Interviewer: A tyrosine on one of the target's helices meets all three binding loops of the starting nanobody. The target is a PadR N-terminal domain-containing transcription regulator from Bacillota.

Its sequence is: MAKEHNFFKMEMLILLILKQGNCYGYELAGILKKQTEGIIDIKMGTLYPILYKLADDHCITGMEVREGRRTKIIYKLEPKGEALLVTLQKRYTVWVQAIDMIMKGA

The starting nanobody is: EVQLVESGGGVVQPGGSLRLSCAASGFTGSIILMAWYRQAAGIERELIASIFVGMPPKYVDSVKGRFTISRDNSENTMYLQMNSLRAEDTGLYYCARIGDDEFGWIYWGQGTLVTVSS

Backbone model:
Amino acid sequence: MAKEHNFFKMEMLILLILKQGNCYGYELAGILKKQTEGIIDIKMGTLYPILYKLADDHCITGMEVREGRRTKIIYKLEPKGEALLVTLQKRYTVWVQAIDMIMKGA
Amino acid sequence: EVQLVESGGGVVQPGGSLRLSCAASGFTGSIILMAWYRQAAGIERELIASIFVGMPPKYVDSVKGRFTISRDNSENTMYLQMNSLRAEDTGLYYCARIGDDEFGWIYWGQGTLVTVSS
Repeated sequence: MAKEHNFFKMEMLILLILKQGNCYGYELAGILKKQTEGIIDIKMGTLYPILYKLADDHCITGMEVREGRRTKIIYKLEPKGEALLVTLQKRYTVWVQAIDMIMKGA
Repeated sequence: EVQLVESGGGVVQPGGSLRLSCAASGFTGSIILMAWYRQAAGIERELIASIFVGMPPKYVDSVKGRFTISRDNSENTMYLQMNSLRAEDTGLYYCARIGDDEFGWIYWGQGTLVTVSS
């Protein structure tokens, strides 16, 4: 069984997409799938809890777009989220480099 | 026709209890999120309790241990049990739901008023 990766988090992927531009939350799964040619195929149900946590932590902000009794949220990356992204990318890079050392030794 | 209808609000003394209900109809897709929000006068509504499908309920700190969110899958109804009510809990309570439709719409009810006063 493949275990969850300790060296990257879904937050990193969400923050990377938002760094490219503001988008609706519901678009994230499709953008991830398109940009990775289908390799990252994650349901929005997995991503929504992470979006809500990032917003609660003030790493991103949401603007409501209202239509009657229903709304959508456009998300924007905030400076706190950019700082988190830098930390997450550094951690990811360190782990990838460590694995590369093993692969080159084979 | 998609509808969310809240009920169960009212006037209650501090320390009292209320149980809110949210009946959903007209939804055709699977549920991603069911949630309760509250709105005090003059501020934006805040998420206070939520259930993402396949995950345990979550609560904001101000209601943890006092409020319990639950659902009845067979009747498509969500509940909020509110115990140990405080004056600060006064506000308009909305249920909200996200389905798995193509546009990620959050659907809202009309709200039910909860007043906590002596």

How do they fit together?

Designer: None of these binders has been made or assayed, and all structures and outcomes are predictions. Numbering runs sequentially along each chain, not by an antibody scheme. That tyrosine is target Y48, which forms a helical patch with P49 and Y52. Binder I32, L33, L47, F52, M55 and I98 cover it. Binder residues W105 to W108 lie along the target's strands and loop from E67 to I73, making backbone hydrogen bonds.

Interviewer: What does I98P do in the binder's CDR3?

Designer: It is predicted to be severely damaging. Binder I98 rests against target Y48, whereas the mutant has no reliable binding pose. Proline restricts the backbone and lacks an amide hydrogen, so it may distort the base of the loop. The starting design remains the current lead.

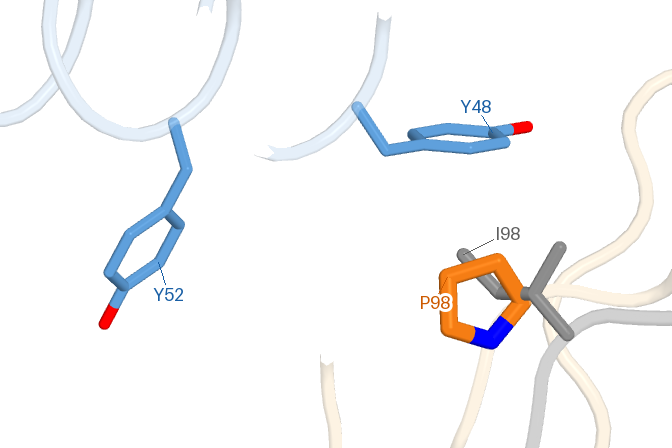
Binder I98P beside target Y48 and Y52, with the old side chain gray, the new one orange and target residues blue. Dashes in these pictures mark polar contacts in a single prediction; the text counts only contacts that most of the models share.

Interviewer: And E102D, further along that loop?

Designer: The modelled interaction gets stronger, and this mutant becomes the current lead. Binder E102 only grazes target Y26, and the shorter aspartate keeps the charge without any lasting contact. Binder Q110 also leaves target R69. These contacts don't explain the gain.

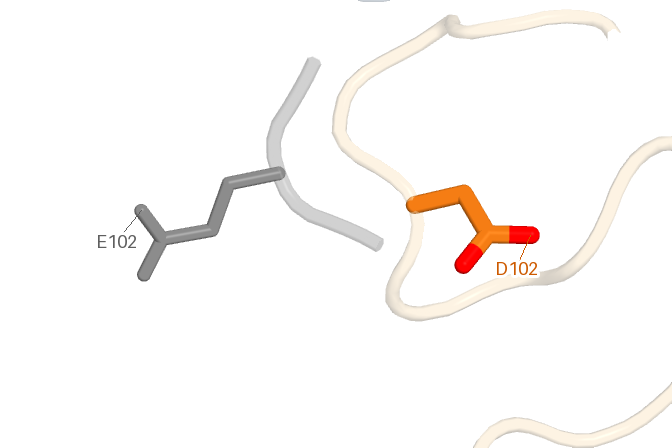
Binder E102D, with the old binder laid onto the new pose and no target residue close enough to draw.

Interviewer: With D102 in the binder, how does I98L fare?

Designer: It is computed to be highly unfavorable. In the current lead, isoleucine touches target Y48 and Y52, but leucine keeps only Y48, and binder I32 loses its own contact with Y48. Moving the side chain's branch may unsettle the helical patch in this background, despite added packing by binder F103 and W108.

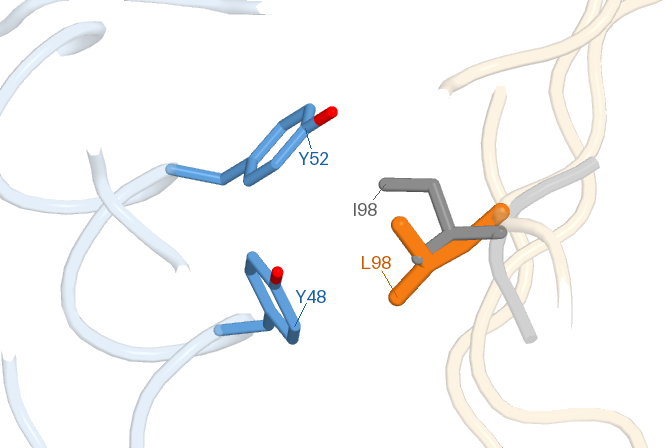
Binder I98L beside target Y48 and Y52.

Interviewer: What about F52I in the binder's CDR2?

Designer: That is expected to reduce affinity sharply. The phenylalanine lies against target Y48, P49 and Y52, and with isoleucine no convincing complex emerges. A flat aromatic face probably suits these tyrosine and proline rings better than a branched chain does.

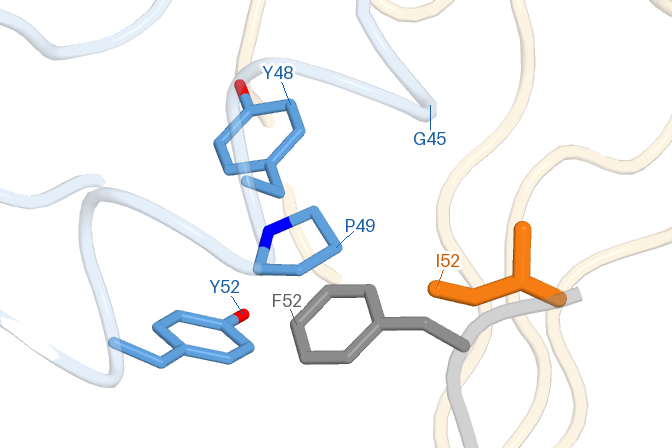
Binder F52I with target G45, Y48, P49 and Y52.

Interviewer: Back in CDR3, what happens with I106L?

Designer: The modelled interaction gets much weaker. Binder I106 forms a backbone hydrogen bond with target T71 and rests its side chain on I73, while the mutant's placement is uncertain. Isoleucine branches close to the backbone and favors extended strands, so it may hold this pairing in a way leucine cannot.

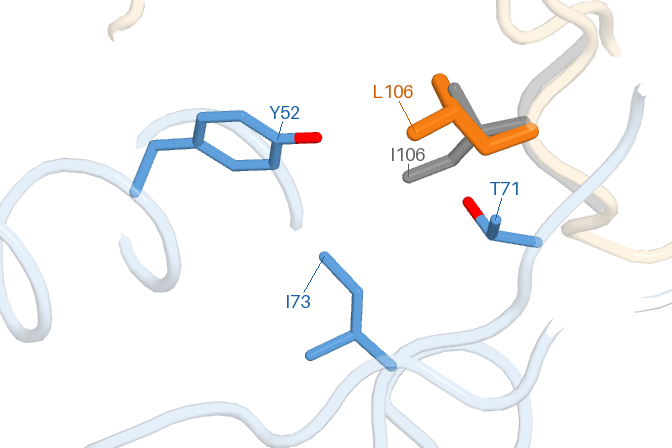
Binder I106L, laid onto the earlier design's pose, with target Y52, T71 and I73.

Interviewer: And Y107R, next door?

Designer: The mutation is predicted to be very damaging. Binder Y107 lies against target R70 and hydrogen bonds to it, but the mutant finds no dependable pose. A positive charge beside target R69 and R70 plausibly brings repulsion on top of the loss of the ring.

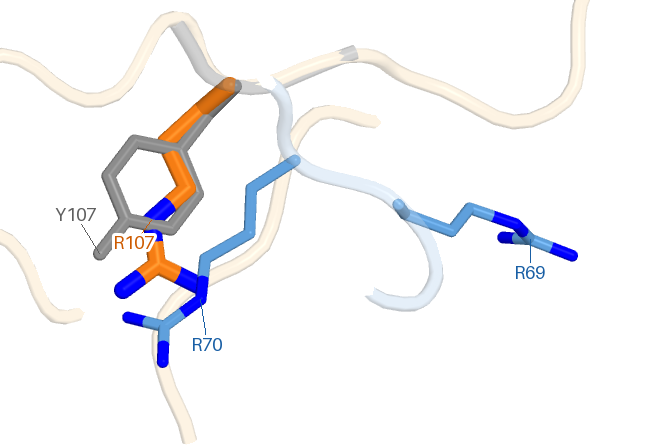
Binder Y107R beside target R69 and R70.

Interviewer: How does the binder respond to F103V?

Designer: Valine is computed to be unfavorable. This CDR3 phenylalanine only brushes target Y26 and K72, and valine retains just the faint touch on Y26. Its smaller size or early branching may suit the loop less well, though such light contacts say little.

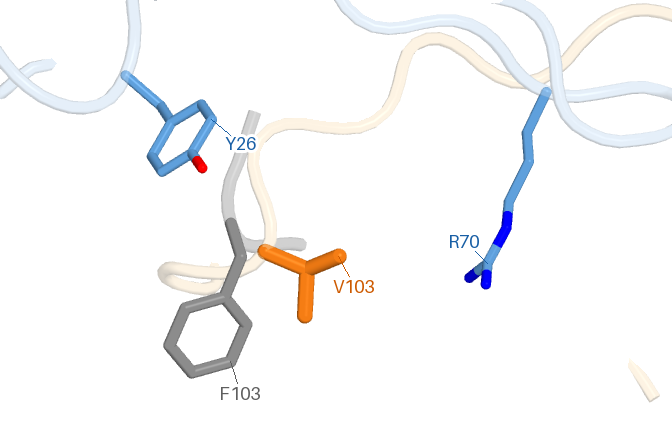
Binder F103V with target Y26 and R70.

Interviewer: What does W105Q do in the same loop?

Designer: It is expected to reduce affinity greatly. Binder W105 spreads across target E67, R70, T71 and K72, and with glutamine the nanobody cannot be placed reliably. Long charged side chains offer carbon-rich stems to a tryptophan ring, and glutamine is probably too small and polar to cover them.

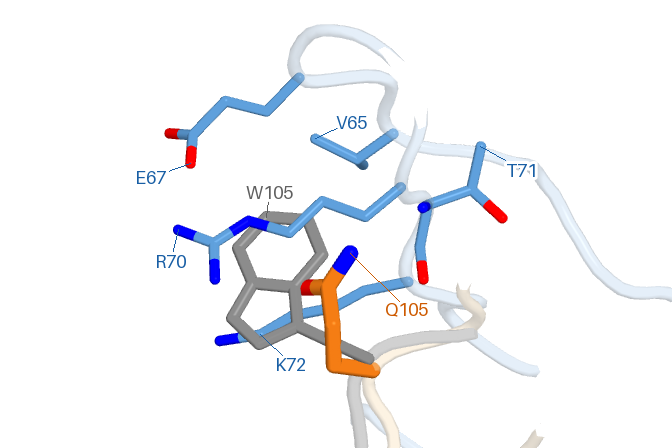
Binder W105Q, laid onto the earlier design's pose, with target V65, E67, R70, T71 and K72.

Interviewer: What about F52L in CDR2?

Designer: Leucine is computed to be strongly unfavorable. It keeps target P49 but gives up the phenylalanine's contacts with target Y48 and Y52. Binder M55 also loses P49, and binder I98 loses Y52, suggesting that the ring supports the packing around it.

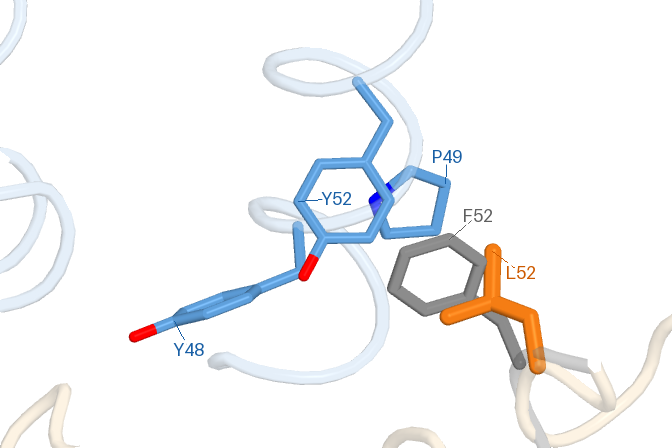
Binder F52L with target Y48, P49 and Y52.

Interviewer: And F103M in CDR3?

Designer: Methionine is predicted to be tolerated, with no clear change, so the current lead stays. Like phenylalanine, it skims target Y26 and K72. A long, flexible hydrophobic chain apparently can stand in for this ring.

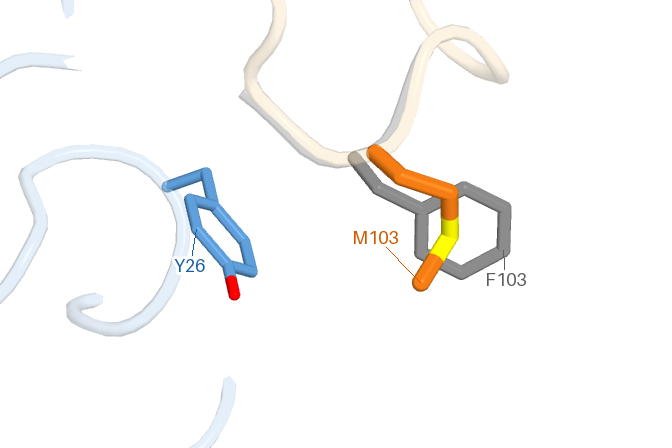
Binder F103M beside target Y26.

Interviewer: How does F103I compare with the current lead?

Designer: The modelled interaction gets weaker. Yet isoleucine settles against target Y26 and M44, where phenylalanine made only glancing contacts, and binder D102 gains a salt bridge to target R70. The contacts don't account for the result. Isoleucine and valine both branch next to the backbone, which may be awkward here.

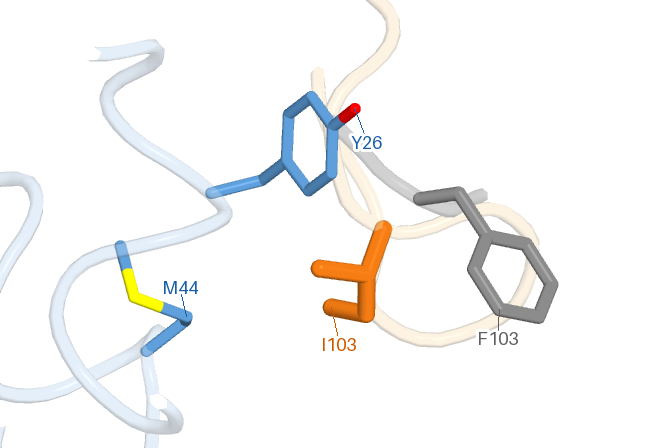
Binder F103I with target Y26 and M44.

Interviewer: What comes of Y107D in the binder?

Designer: It is expected to reduce affinity. Aspartate replaces the tyrosine's hydrogen bond and packing at target R70 with a salt bridge, and binder D102 pairs with R70 too. Complementary charge seems not to repay the loss of the ring, perhaps because charged groups must shed water to pair.

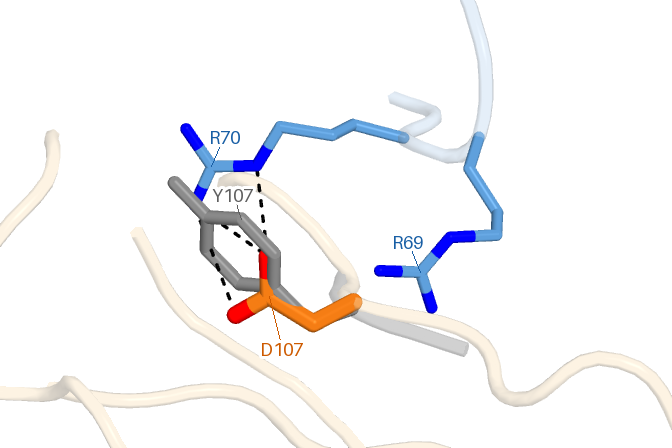
Binder Y107D beside target R69 and R70.

Interviewer: And M55Q, in CDR2?

Designer: This mutation is predicted to be advantageous, and it joins E102D in the current lead. Methionine sits against target P49, while glutamine touches it only lightly. Elsewhere, binder I32 gains target M44, and binder Q110 returns to target R69. A polar residue may suit this edge of the patch, or let its neighbors settle differently.

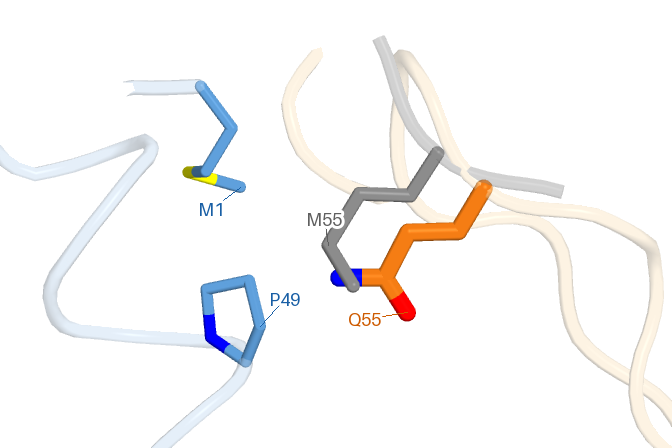
Binder M55Q with target M1 and P49.

Interviewer: On that binder, what does W105M do?

Designer: The modelled interaction gets far weaker. Tryptophan's packing across target E67, R70, T71 and K72 gives way to a poorly defined complex. Hydrophobic character alone seems insufficient without the broad, rigid ring.

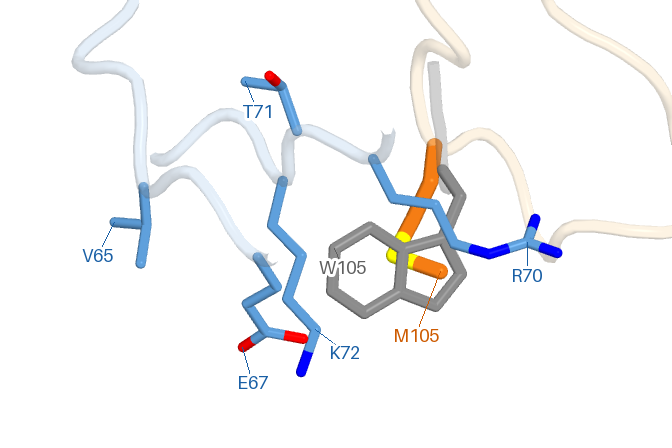
Binder W105M with target V65, E67, R70, T71 and K72.

Interviewer: How does I98L fare on the current lead?

Designer: Here it is expected to enhance affinity, and it is carried forward with E102D and M55Q. Leucine again keeps target Y48 and loses Y52, while binder framework residue R45 loses its salt bridge to target E64, so the contacts don't explain the gain. The same mutation is highly unfavorable in a binder that differs only by having M55. Its effect therefore appears to depend on binder position 55, perhaps because both positions face the same helix.

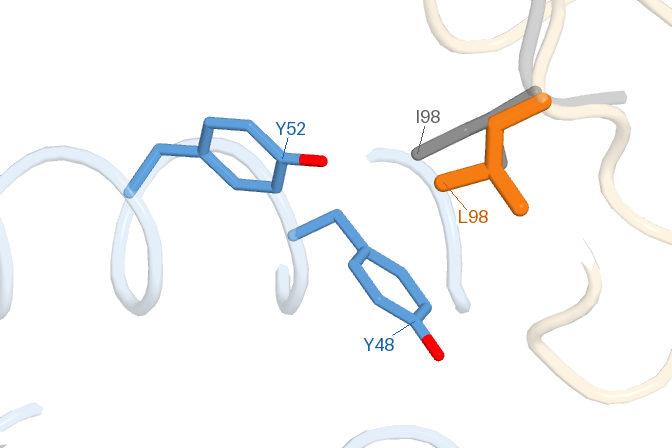
Binder I98L beside target Y48 and Y52.

Interviewer: And F52I, with binder Q55 and L98 present?

Designer: It is computed to be unfavorable. Isoleucine holds target P49 and Y52 but loses Y48, although the salt bridge from binder R45 to target E64 returns. The penalty is smaller in this background, but the ring still seems needed to span the patch.

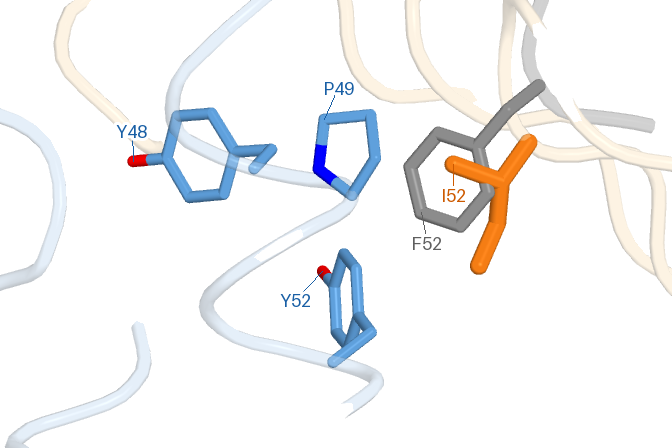
Binder F52I with target Y48, P49 and Y52.

Interviewer: What happens with L98W in CDR3?

Designer: Tryptophan is predicted to be highly damaging. It reaches target Y52 as well as leucine's partner Y48, but binder I32 loses target M44 and binder F103 loses target Y26. Its bulk may push neighboring residues out of place.

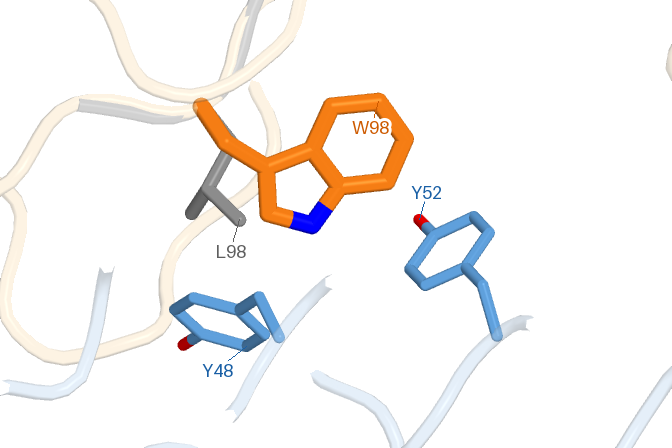
Binder L98W beside target Y48 and Y52.

Interviewer: What about W105H in that loop?

Designer: Histidine is expected to reduce affinity substantially. It hydrogen bonds to target E67 and still lies against R70 and K72, but lacks tryptophan's packing with E67 and T71. Binder R45 regains target E64, to little avail. The smaller ring probably covers too little of the strands.

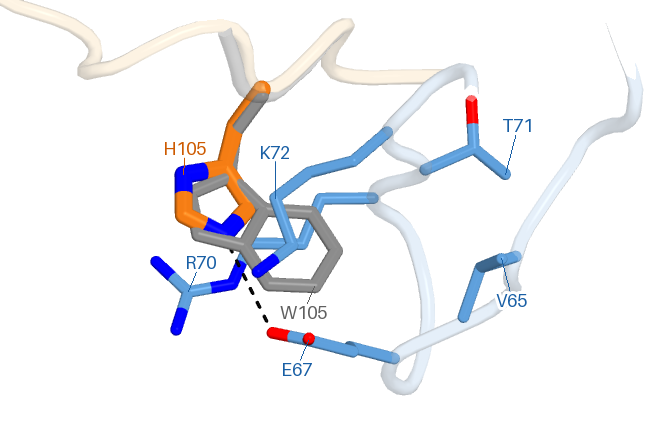
Binder W105H with target V65, E67, R70, T71 and K72.

Interviewer: And L33I, in the binder's CDR1?

Designer: The modelled interaction gets weaker. Leucine touches target Y52, and isoleucine adds Y48, but binder I32 and F103 lose target M44 and Y26, respectively. The altered branching may buy local contact at the expense of the wider fit.

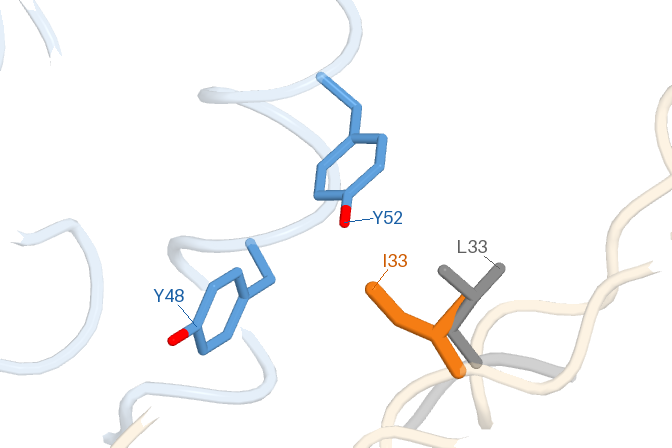
Binder L33I beside target Y48 and Y52.

Interviewer: Which design comes out best overall?

Designer: The mutant carrying M55Q, I98L and E102D, whose modelled interaction is far stronger than the starting design's, with a confidently predicted interface.

Its sequence is: EVQLVESGGGVVQPGGSLRLSCAASGFTGSIILMAWYRQAAGIERELIASIFVGQPPKYVDSVKGRFTISRDNSENTMYLQMNSLRAEDTGLYYCARLGDDDFGWIYWGQGTLVTVSS

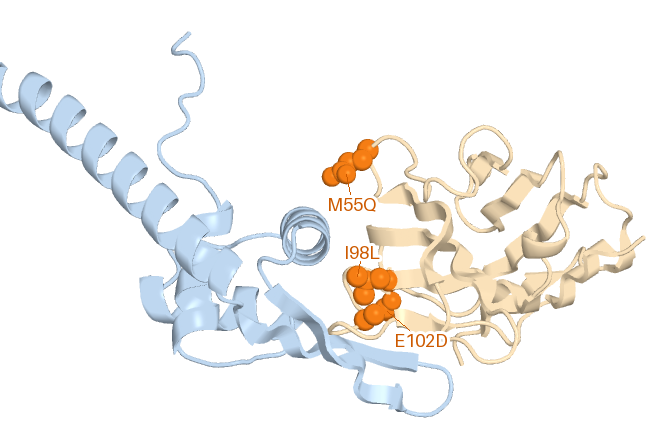
The whole final complex, with the target pale blue, the binder pale orange and the side chains that differ from the start as orange spheres.

Interviewer: So what does this target want from a binder?

Designer: The predictions favor closely fitted hydrophobic cover over target Y48, P49 and Y52. That means an aromatic ring at binder position 52, supported by I32 and L33, and a medium-sized aliphatic residue at 98, where leucine is preferred only alongside Q55. Along the target's strands, they favor the binder's broad W105, strand-forming I106, and Y107 against target R70, with backbone hydrogen bonds from binder I106 and W108 to target T71 and R69. At the margins, they prefer binder Q55 and D102, with phenylalanine or methionine at 103.

In the binder, they argue against proline or tryptophan at 98, smaller side chains at 52 and 105, valine or isoleucine at 103, and arginine or aspartate at 107. Swaps between leucine and isoleucine matter at 33, 98 and 106, and an added contact or salt bridge is no guarantee of better predicted binding.